The target was the head-tail adaptor protein from Actinomycetes.

Target sequence: MMFYGESVVVRTAGTVTDPYSGQAVPSWDATPIERTVDNVLVADGGSTEPQQDARNSVDSDFDLIFQAGSVPPSAQDRVVVRGLVCEVAGRPFLWRWPGSGDDAGTVVKVKIREG

Starting nanobody sequence: QVQLVESGGGLVQAGGSLRLSCAVSGRTYSVIDVGWFRQAPGKEREFVAGIILAFGLTYVADSAKGRFTISRDNAKNSVYLQMDSLKPEDTALYYCAAEVTLSSPKKPLSDEADYWGQGTQVTVSS

Modelled complex:
């Protein structure tokens, strides 16, 4: 049976009031905002061999692809993948079909968080 | 490892139809996307159509849009290219390709896909 998508949980830091500035700032000590995203393509990052075009590429434990129309994690979010809490590595980028460049999804590389 | 076997090529008159099949075997659960490429003599290999399996999202290149349809049958681990309204310009060797690993590419189904079939010849006569 060919591959199916998986569900992941995107965690966004909650906010606290900075007592000096009075402004809301992100804090992982606050309760995170969680949302489940279904049908995410989870590719193992097991091999660390860099691609020729990406010899300075970001190492990742998983490469996640979110379909067009879903809301991918931002660079500051954490993602729970297969029960493992991960951080976004680098910036998410568009995954585009060859030729026309039509939007196929958003690629998010993640690393398992020590912890 | 993944193996891809194309079938369904042949000789057809212009305006006719063919259905190509790509049977996927081996570690099929690891296959992320499958696509069809074609190469005519003296030309570079070009992308024809692709499917991202987890999304059920398909794309057909502009040269074949409205005439070709890509689909899958998960029970048979197969991907199909239905080619209608065939033109002599569609004559080529058609390859099935699959990706199981996302390198840091900016697009699915790059011309460096992980696995390739041997190809099936499609010849469209006037």
């Amino acid at each position: 049976m060919m591959f199916y998508g998986e569900s992941v949980v995107v965690r966004t830091a909650g906010t606290v009031t900075d007592p000096y500035s009075g402004q809301a700032v992100p804090s992982w000590d606050a309760t995170p905002i969680e949302r489940t995203v279904d049908n995410v393509l989870v590719a193992d990052g097991g091999s660390t061999e860099p691609q020729q075009d990406a010899r300075n590429s970001v190492d990742s434990d998983f490469d996640l692809i979110f379909q067009a129309g879903s809301v991918p994690p931002s660079a500051q979010d954490r993602v729970v993948v297969r029960g493992l809490v991960c951080e976004v590595a680098g910036r998410p980028f568009l995954w585009r079909w060859p030729g026309s460049g039509d939007d196929a999804g958003t690629v998010v590389k993640v690393k398992i968080r020590e912890g | 490892q993944v193996q891809l076997v194309e079938s369904g090529g042949g000789l057809v008159q212009a305006g006719g139809s063919l259905r190509l099949s790509c049977a996927v075997s081996g570690r099929t659960y690891s296959v992320i996307d499958v696509g069809w490429f074609r190469q005519a003599p003296g030309k570079e290999r070009e992308f024809v159509a692709g499917i991202i399996l987890a999304f059920g999202l398909t794309y057909v290149a502009d040269s074949a849009k409205g005439r070709f349809t890509i689909s899958r049958d998960n029970a048979k681990n197969s991907v199909y290219l239905q080619m209608d309204s065939l033109k002599p310009e569609d004559t080529a060797l058609y390859y099935c390709a699959a990706e199981v690993t996302l390198s840091s590419p900016k697009k699915p189904l790059s011309d460096e896909a992980d696995y390739w079939g041997q190809g099936t010849q499609v010849t469209v006569s006037s």

All structures and binding outcomes described here were computational predictions, and none was measured in an assay.

The first round made the mutation K107E in the binder's CDR3, and binding was predicted to be looser than with the starting sequence. Both residues made a backbone hydrogen bond to target W95. The glutamate also lay against target P98, and binder P105 reached target F93. These added contacts did not explain the decline, though the negative charge may have been unfavorable. K107 was retained.

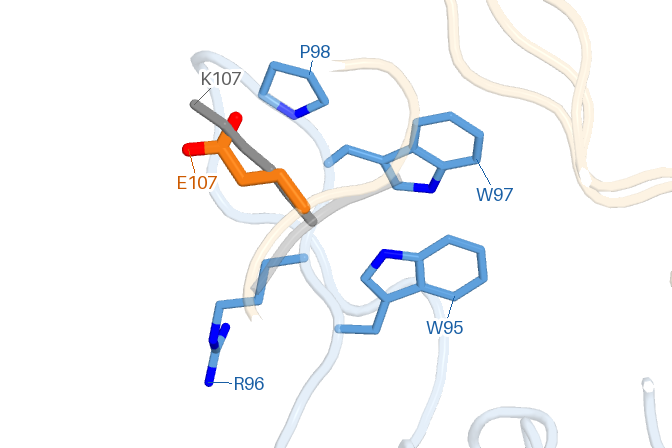
K107E beside target W95, R96, W97 and P98, with the old side chain in gray, the new one in orange and target residues in blue. Throughout, dashed lines are the polar contacts of just the one model drawn; the description keeps to bonds found in a majority of the models.

The second round combined S30T in CDR1 with F55W in CDR2, and according to the structural model the pair increased binding. F55 had rested on target L41, I65, F66 and Q67. Tryptophan kept those partners, extended to target W95 and hydrogen-bonded to the backbone of target N39, while binder T30 only grazed target F3. A larger ring bearing an NH donor plausibly suited this mostly hydrophobic patch, although neither mutation was tested alone in this round. The double mutant became the parent sequence.

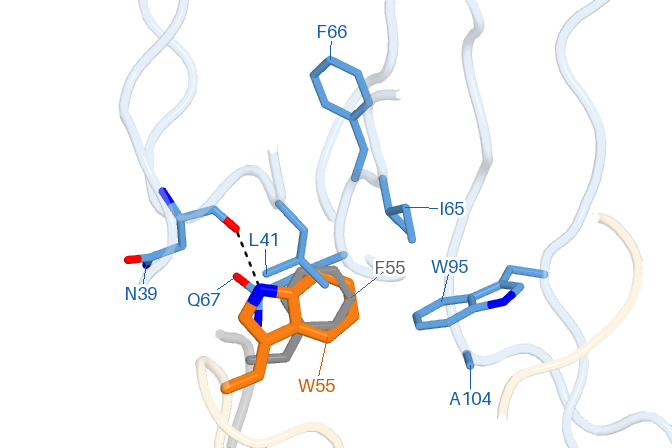
F55W among target N39, L41, I65, F66, Q67 and W95.

As for I51D and L53K, made together in CDR2 in the third round, the binder was predicted to bind far worse. I51 had lightly touched target W97 and L53 had packed against target M2, but the variant could not be placed reliably on the target. Putting charges at two hydrophobic positions may have disturbed the loop or its packing, and their effects could not be separated. Both were discarded.

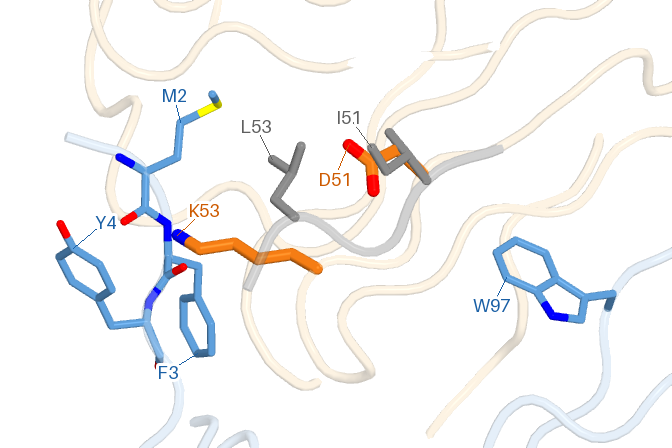
L53K and I51D, laid onto the parent's pose, near target M2, F3, Y4 and W97.

Introducing P105Y into CDR3 in the fourth round decreased the predicted affinity. The proline had brushed target W95 and V107, whereas the tyrosine settled against target F93. Binder L102 gained a contact with target V107, but binder W55 lost its contact with target W95. Exchanging a compact, rigid residue for a bulky one may have rearranged the surrounding packing. P105 stayed.

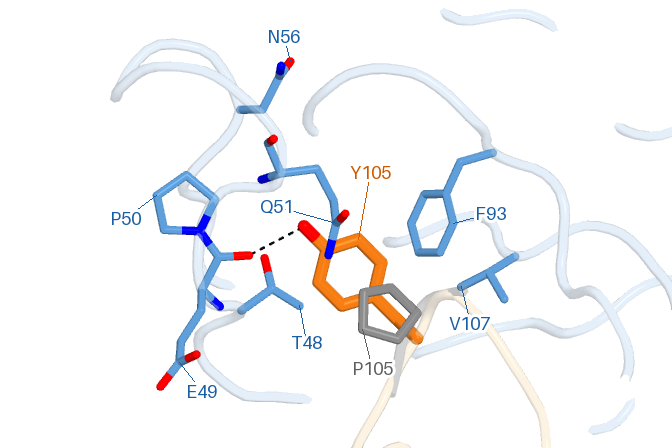
P105Y with target T48, Q51, F93 and V107.

With P108V, the CDR3 mutation of the fifth round, the target was expected to be held more tightly. Proline had lain against target W95, R96, W97 and A104. Valine kept the first three and added a main-chain hydrogen bond with target R96. Unlike proline, valine has a backbone NH and favors an extended conformation, which probably helped it pair with this target strand. Elsewhere, binder I32 reached target W95, and binder T28 bonded to the backbone of target M1. V108 joined the parent sequence.

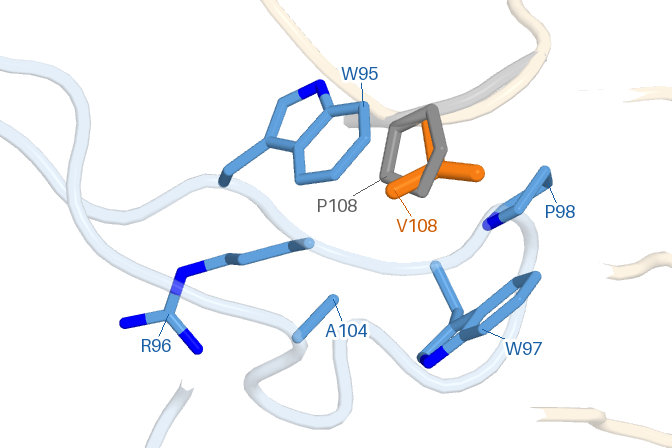
P108V alongside target W95, R96, W97, P98 and A104.

The sixth round tested W55V, and the modelled binding was far looser than that of the parent sequence. Tryptophan had spanned the target patch around L41, I65 and W95 and bonded to target N39; with valine, no dependable binding arrangement emerged. The short, branched side chain presumably could not cover that surface, and it offered no hydrogen-bond donor. W55 was kept.

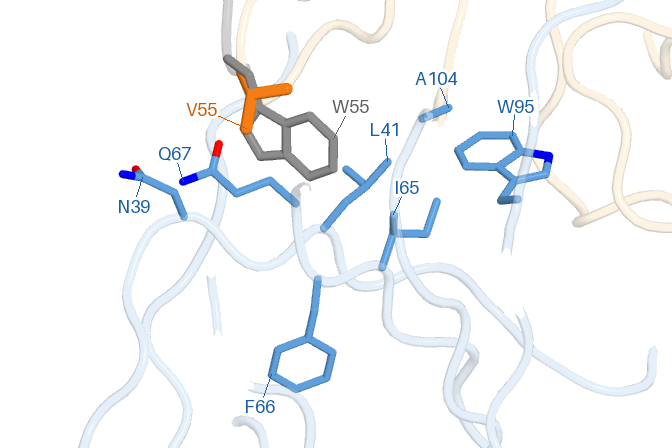
W55V with target N39, L41, I65, F66, Q67 and W95.

The seventh round paired the reversion T30S with T58L in CDR2, which according to the model left binding essentially unaffected. Serine grazed target F3 as threonine had, L58 gave up a faint contact with target W97, and binder Y59 no longer packed against target S100. The result suggested that F55W had supplied most of the second round's gain. Neither mutation was carried forward.

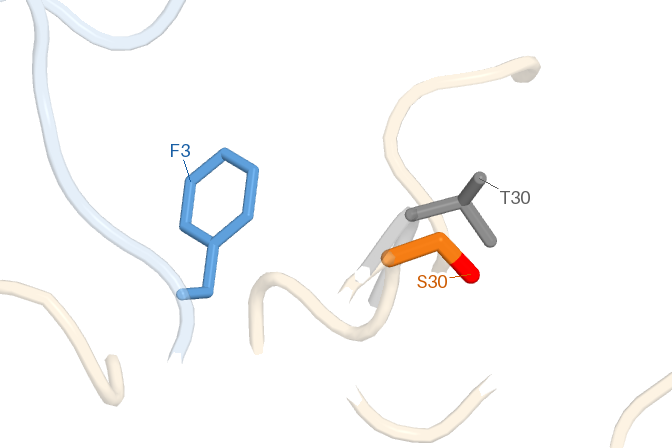
T30S next to target F3.

As for Y59E, made in CDR2 in the eighth round, the binder was predicted to bind about as well as before. Tyrosine had packed against target W97, S100 and D102 and hydrogen-bonded to the latter two. Glutamate preserved the W97 contact and the S100 bond but brought a like charge close to target D102. Meanwhile, binder L102 gained packing against target I65, W95 and V107 as other CDR3 contacts lapsed, so gains and losses may have cancelled. The parent sequence kept Y59.

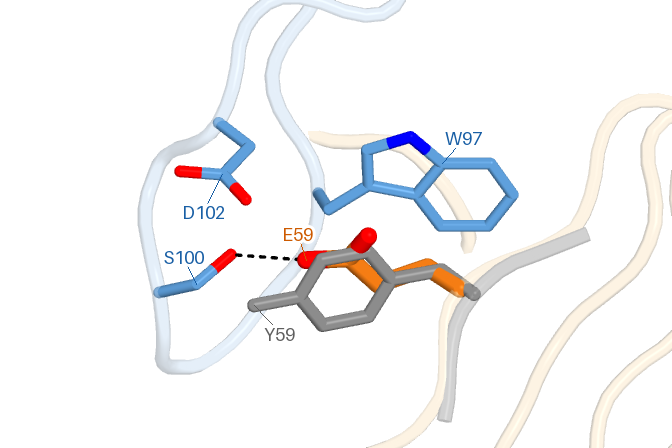
Y59E near target W97, S100 and D102.

Introducing I51L in the ninth round left the computed affinity about the same. Leucine, like isoleucine, made only marginal contact with target W97, and the loss of hydrogen bonds from binder T28 and Y29 to the backbone of target M1 had no evident cost. An aliphatic side chain of the same size apparently served equally well, and I51 remained.

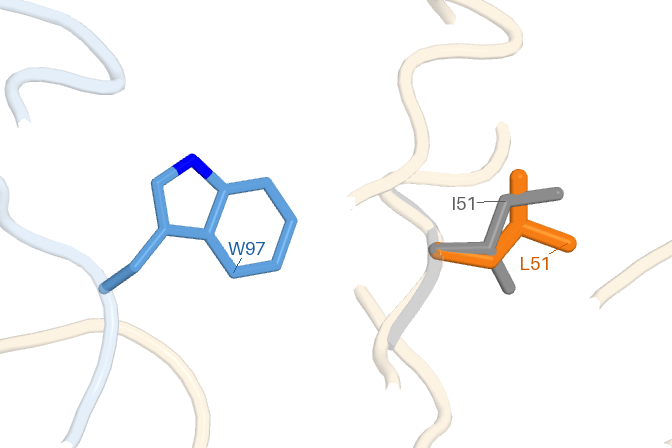
I51L beside target W97.

With P105S and V108D, combined in the tenth round, the target was expected to be held more weakly. P105 had by then settled against target D63, I65 and V107, whereas serine found no lasting partner. Aspartate at binder position 108 still touched target R96 but lost the main-chain bond and the packing against target W95 and W97, and the binder shifted on the target. Both polar residues probably suited these surfaces poorly, though the loss could not be assigned to either alone. The pair was dropped.

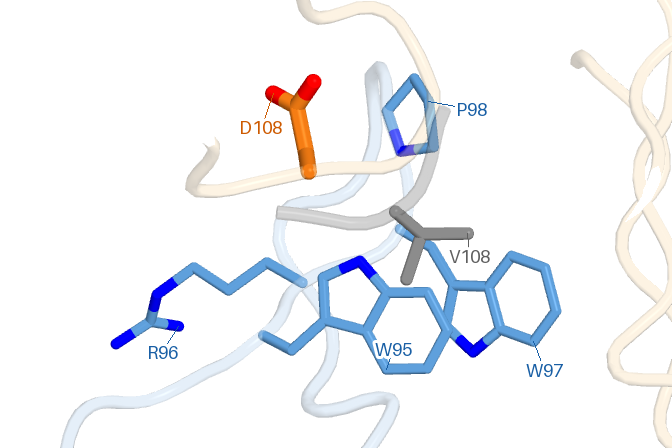
V108D near target W95, R96, W97 and P98, with the parent laid onto the new pose.

The eleventh round tested W55Q, for which binding was predicted to be far looser. Glutamine preserved the hydrogen bond to the backbone of target N39 and the contact with target Q67, but lost target L41, I65, F66 and W95. Because the bond survived while predicted binding fell sharply, broad aromatic packing appeared to be the tryptophan's main contribution, consistent with the valine result. W55 was retained.

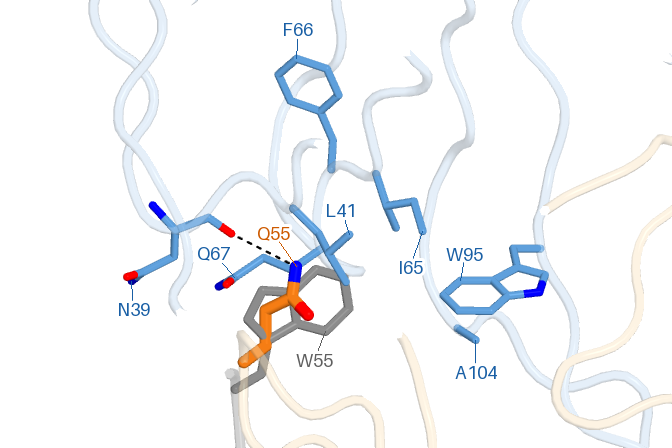
W55Q among target N39, L41, I65, F66, Q67 and W95.

The twelfth round made I51G, which according to the model greatly decreased binding. Isoleucine had scarcely touched target W97, yet the glycine variant had no reliable placement on the target, so direct contacts did not account for the effect. Given that leucine was tolerated and the variant containing aspartate was not, hydrophobic bulk here probably supported the conformation of CDR2. The mutation was discarded.

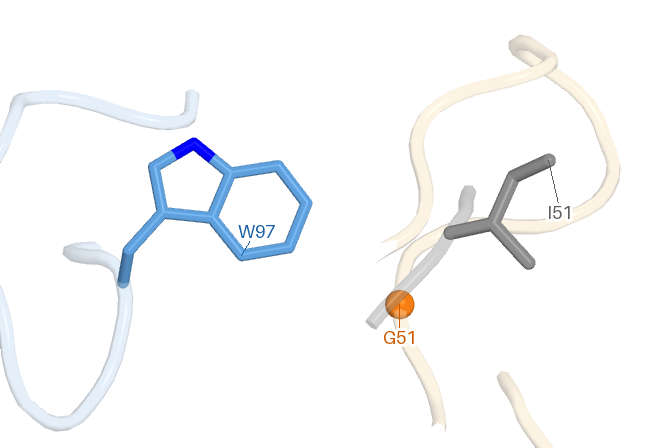
I51G beside target W97.

As for L102Q, made in CDR3 in the thirteenth round, the binder ended up with better predicted binding. In this background both leucine and glutamine only skimmed target D44. Binder V24 gained a contact with target M1, while binder T28, Y29 and L53 lost interactions with the target's N-terminus. The contacts offered no clear explanation, although an amide may have been better suited than leucine to a lightly engaged position beside an acidic residue. Q102 entered the parent sequence.

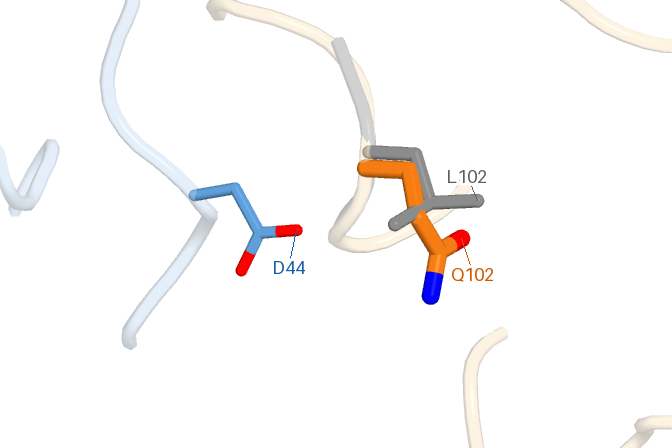
L102Q next to target D44.

Introducing Y59Q in the fourteenth round sharply decreased the predicted affinity. Tyrosine had engaged target W97, S100 and D102, and with glutamine the model found no trustworthy complex. Loss of the ring could not be the whole reason, since the similarly sized glutamate had been tolerated, albeit before L102Q was adopted. The difference remained unexplained, and Y59 stayed.

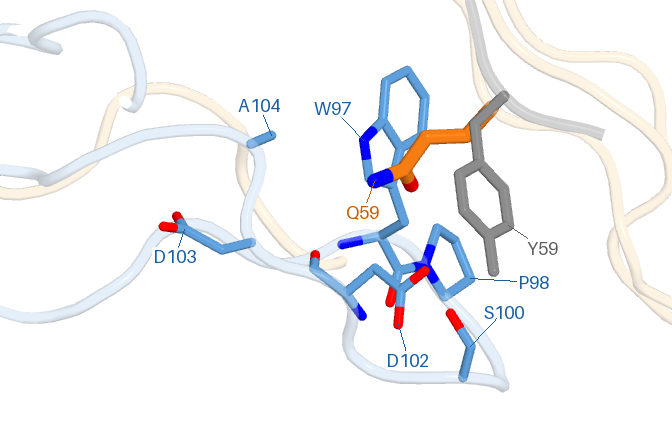
Y59Q, laid onto the parent's pose, near target W97, P98, S100 and D102.

With Q102P and K106G, both made in CDR3 in the fifteenth round, the target was expected to be held about equally tightly. Where glutamine had hardly made contact, proline packed against target D63, I65, W95 and V107. K106 had only brushed target T48, F93, L94 and W95, whereas glycine formed a main-chain hydrogen bond with target R96. Perhaps offsetting these gains, binder T101 lost its contact with target F3 and its main-chain bond with target D44. The parent sequence was unchanged.

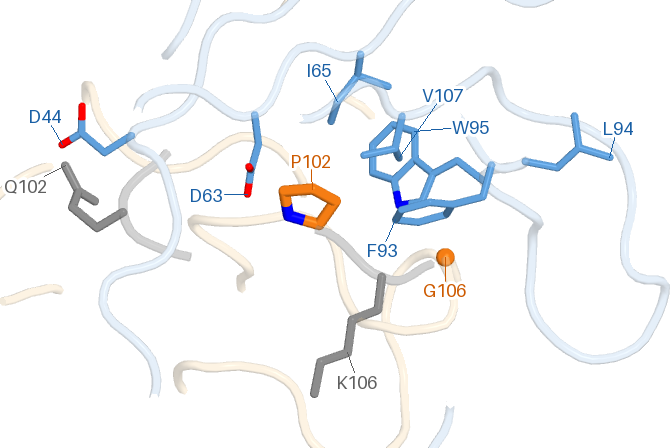
K106G and Q102P with target D44, D63, I65, F93, L94, W95 and V107.

The sixteenth round tested Q102P alone, and the modelled binding was looser than that of the parent sequence. Proline lay against target D63 and I65, but binder T101 again lost both interactions, and binder S104 lost its hydrogen bond to target D63. Proline's constrained backbone may have pulled its neighbors out of position, a cost that K106G had apparently compensated in the preceding round. Q102 was kept.

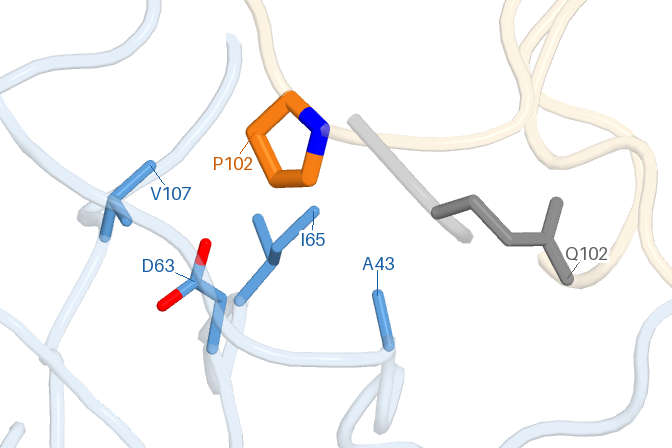
Q102P near target A43, D63, I65 and V107, with the parent laid onto the new pose.

The seventeenth round made K107T, which according to the model left binding much as it was. Threonine maintained the backbone hydrogen bond to target W95, and the other changes centered on target M1. A positive charge therefore seemed unnecessary here, which suggested that the penalty of K107E had come from adding glutamate rather than removing lysine. K107 remained.

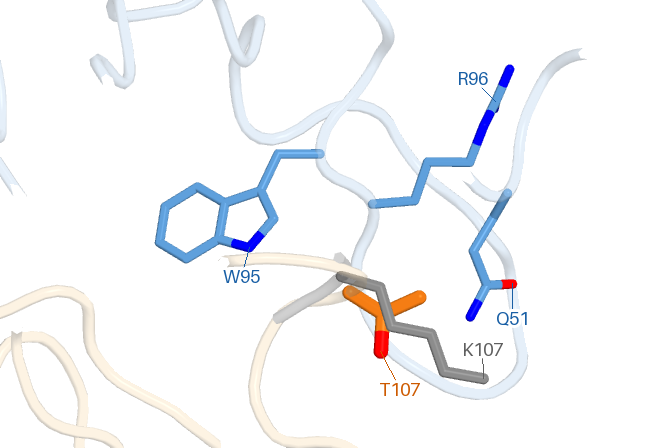
K107T beside target Q51, W95 and R96.

The best design carried S30T, F55W, L102Q and P108V. Its interface was modelled with confidence, and it was predicted to bind far better than the starting nanobody.

Final sequence: QVQLVESGGGLVQAGGSLRLSCAVSGRTYTVIDVGWFRQAPGKEREFVAGIILAWGLTYVADSAKGRFTISRDNAKNSVYLQMDSLKPEDTALYYCAAEVTQSSPKKVLSDEADYWGQGTQVTVSS

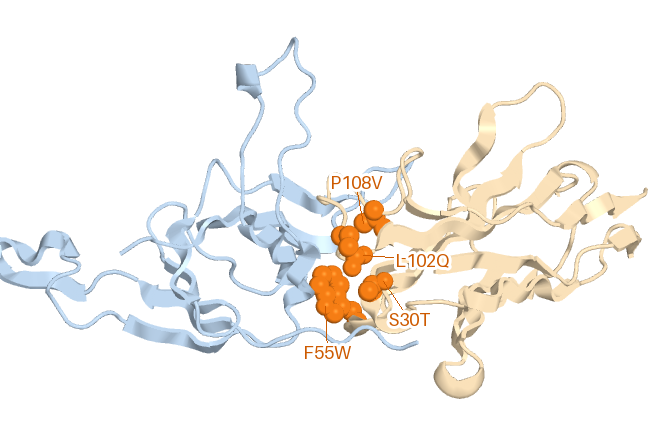
The whole final complex, with the target in pale blue, the binder in pale orange and the side chains changed by S30T, F55W, L102Q and P108V as orange spheres.

Taken together, the predictions favored a large aromatic residue at binder position 55, with tryptophan covering target L41, I65, F66, Q67 and W95. At binder position 108 they favored valine, which combined hydrophobic packing against target W95 and W97 with main-chain pairing to target R96. Around these anchors, they supported a bulky aliphatic residue at binder position 51, glutamine at 102 and proline at 105, with binder T101 and S104 left free to bond to target D44 and D63. Tyrosine at binder position 59 suited the target loop from W97 to D102, and glutamate was tolerated there.

Binder positions 30 and 58 appeared permissive, and 107 accepted lysine or threonine. The predictions argued most strongly against valine or glutamine at 55, glycine at 51, glutamine at 59 and paired charges at 51 and 53. They also disfavored glutamate at 107, tyrosine at 105, serine at 105 together with aspartate at 108, and proline at 102 without glycine at 106.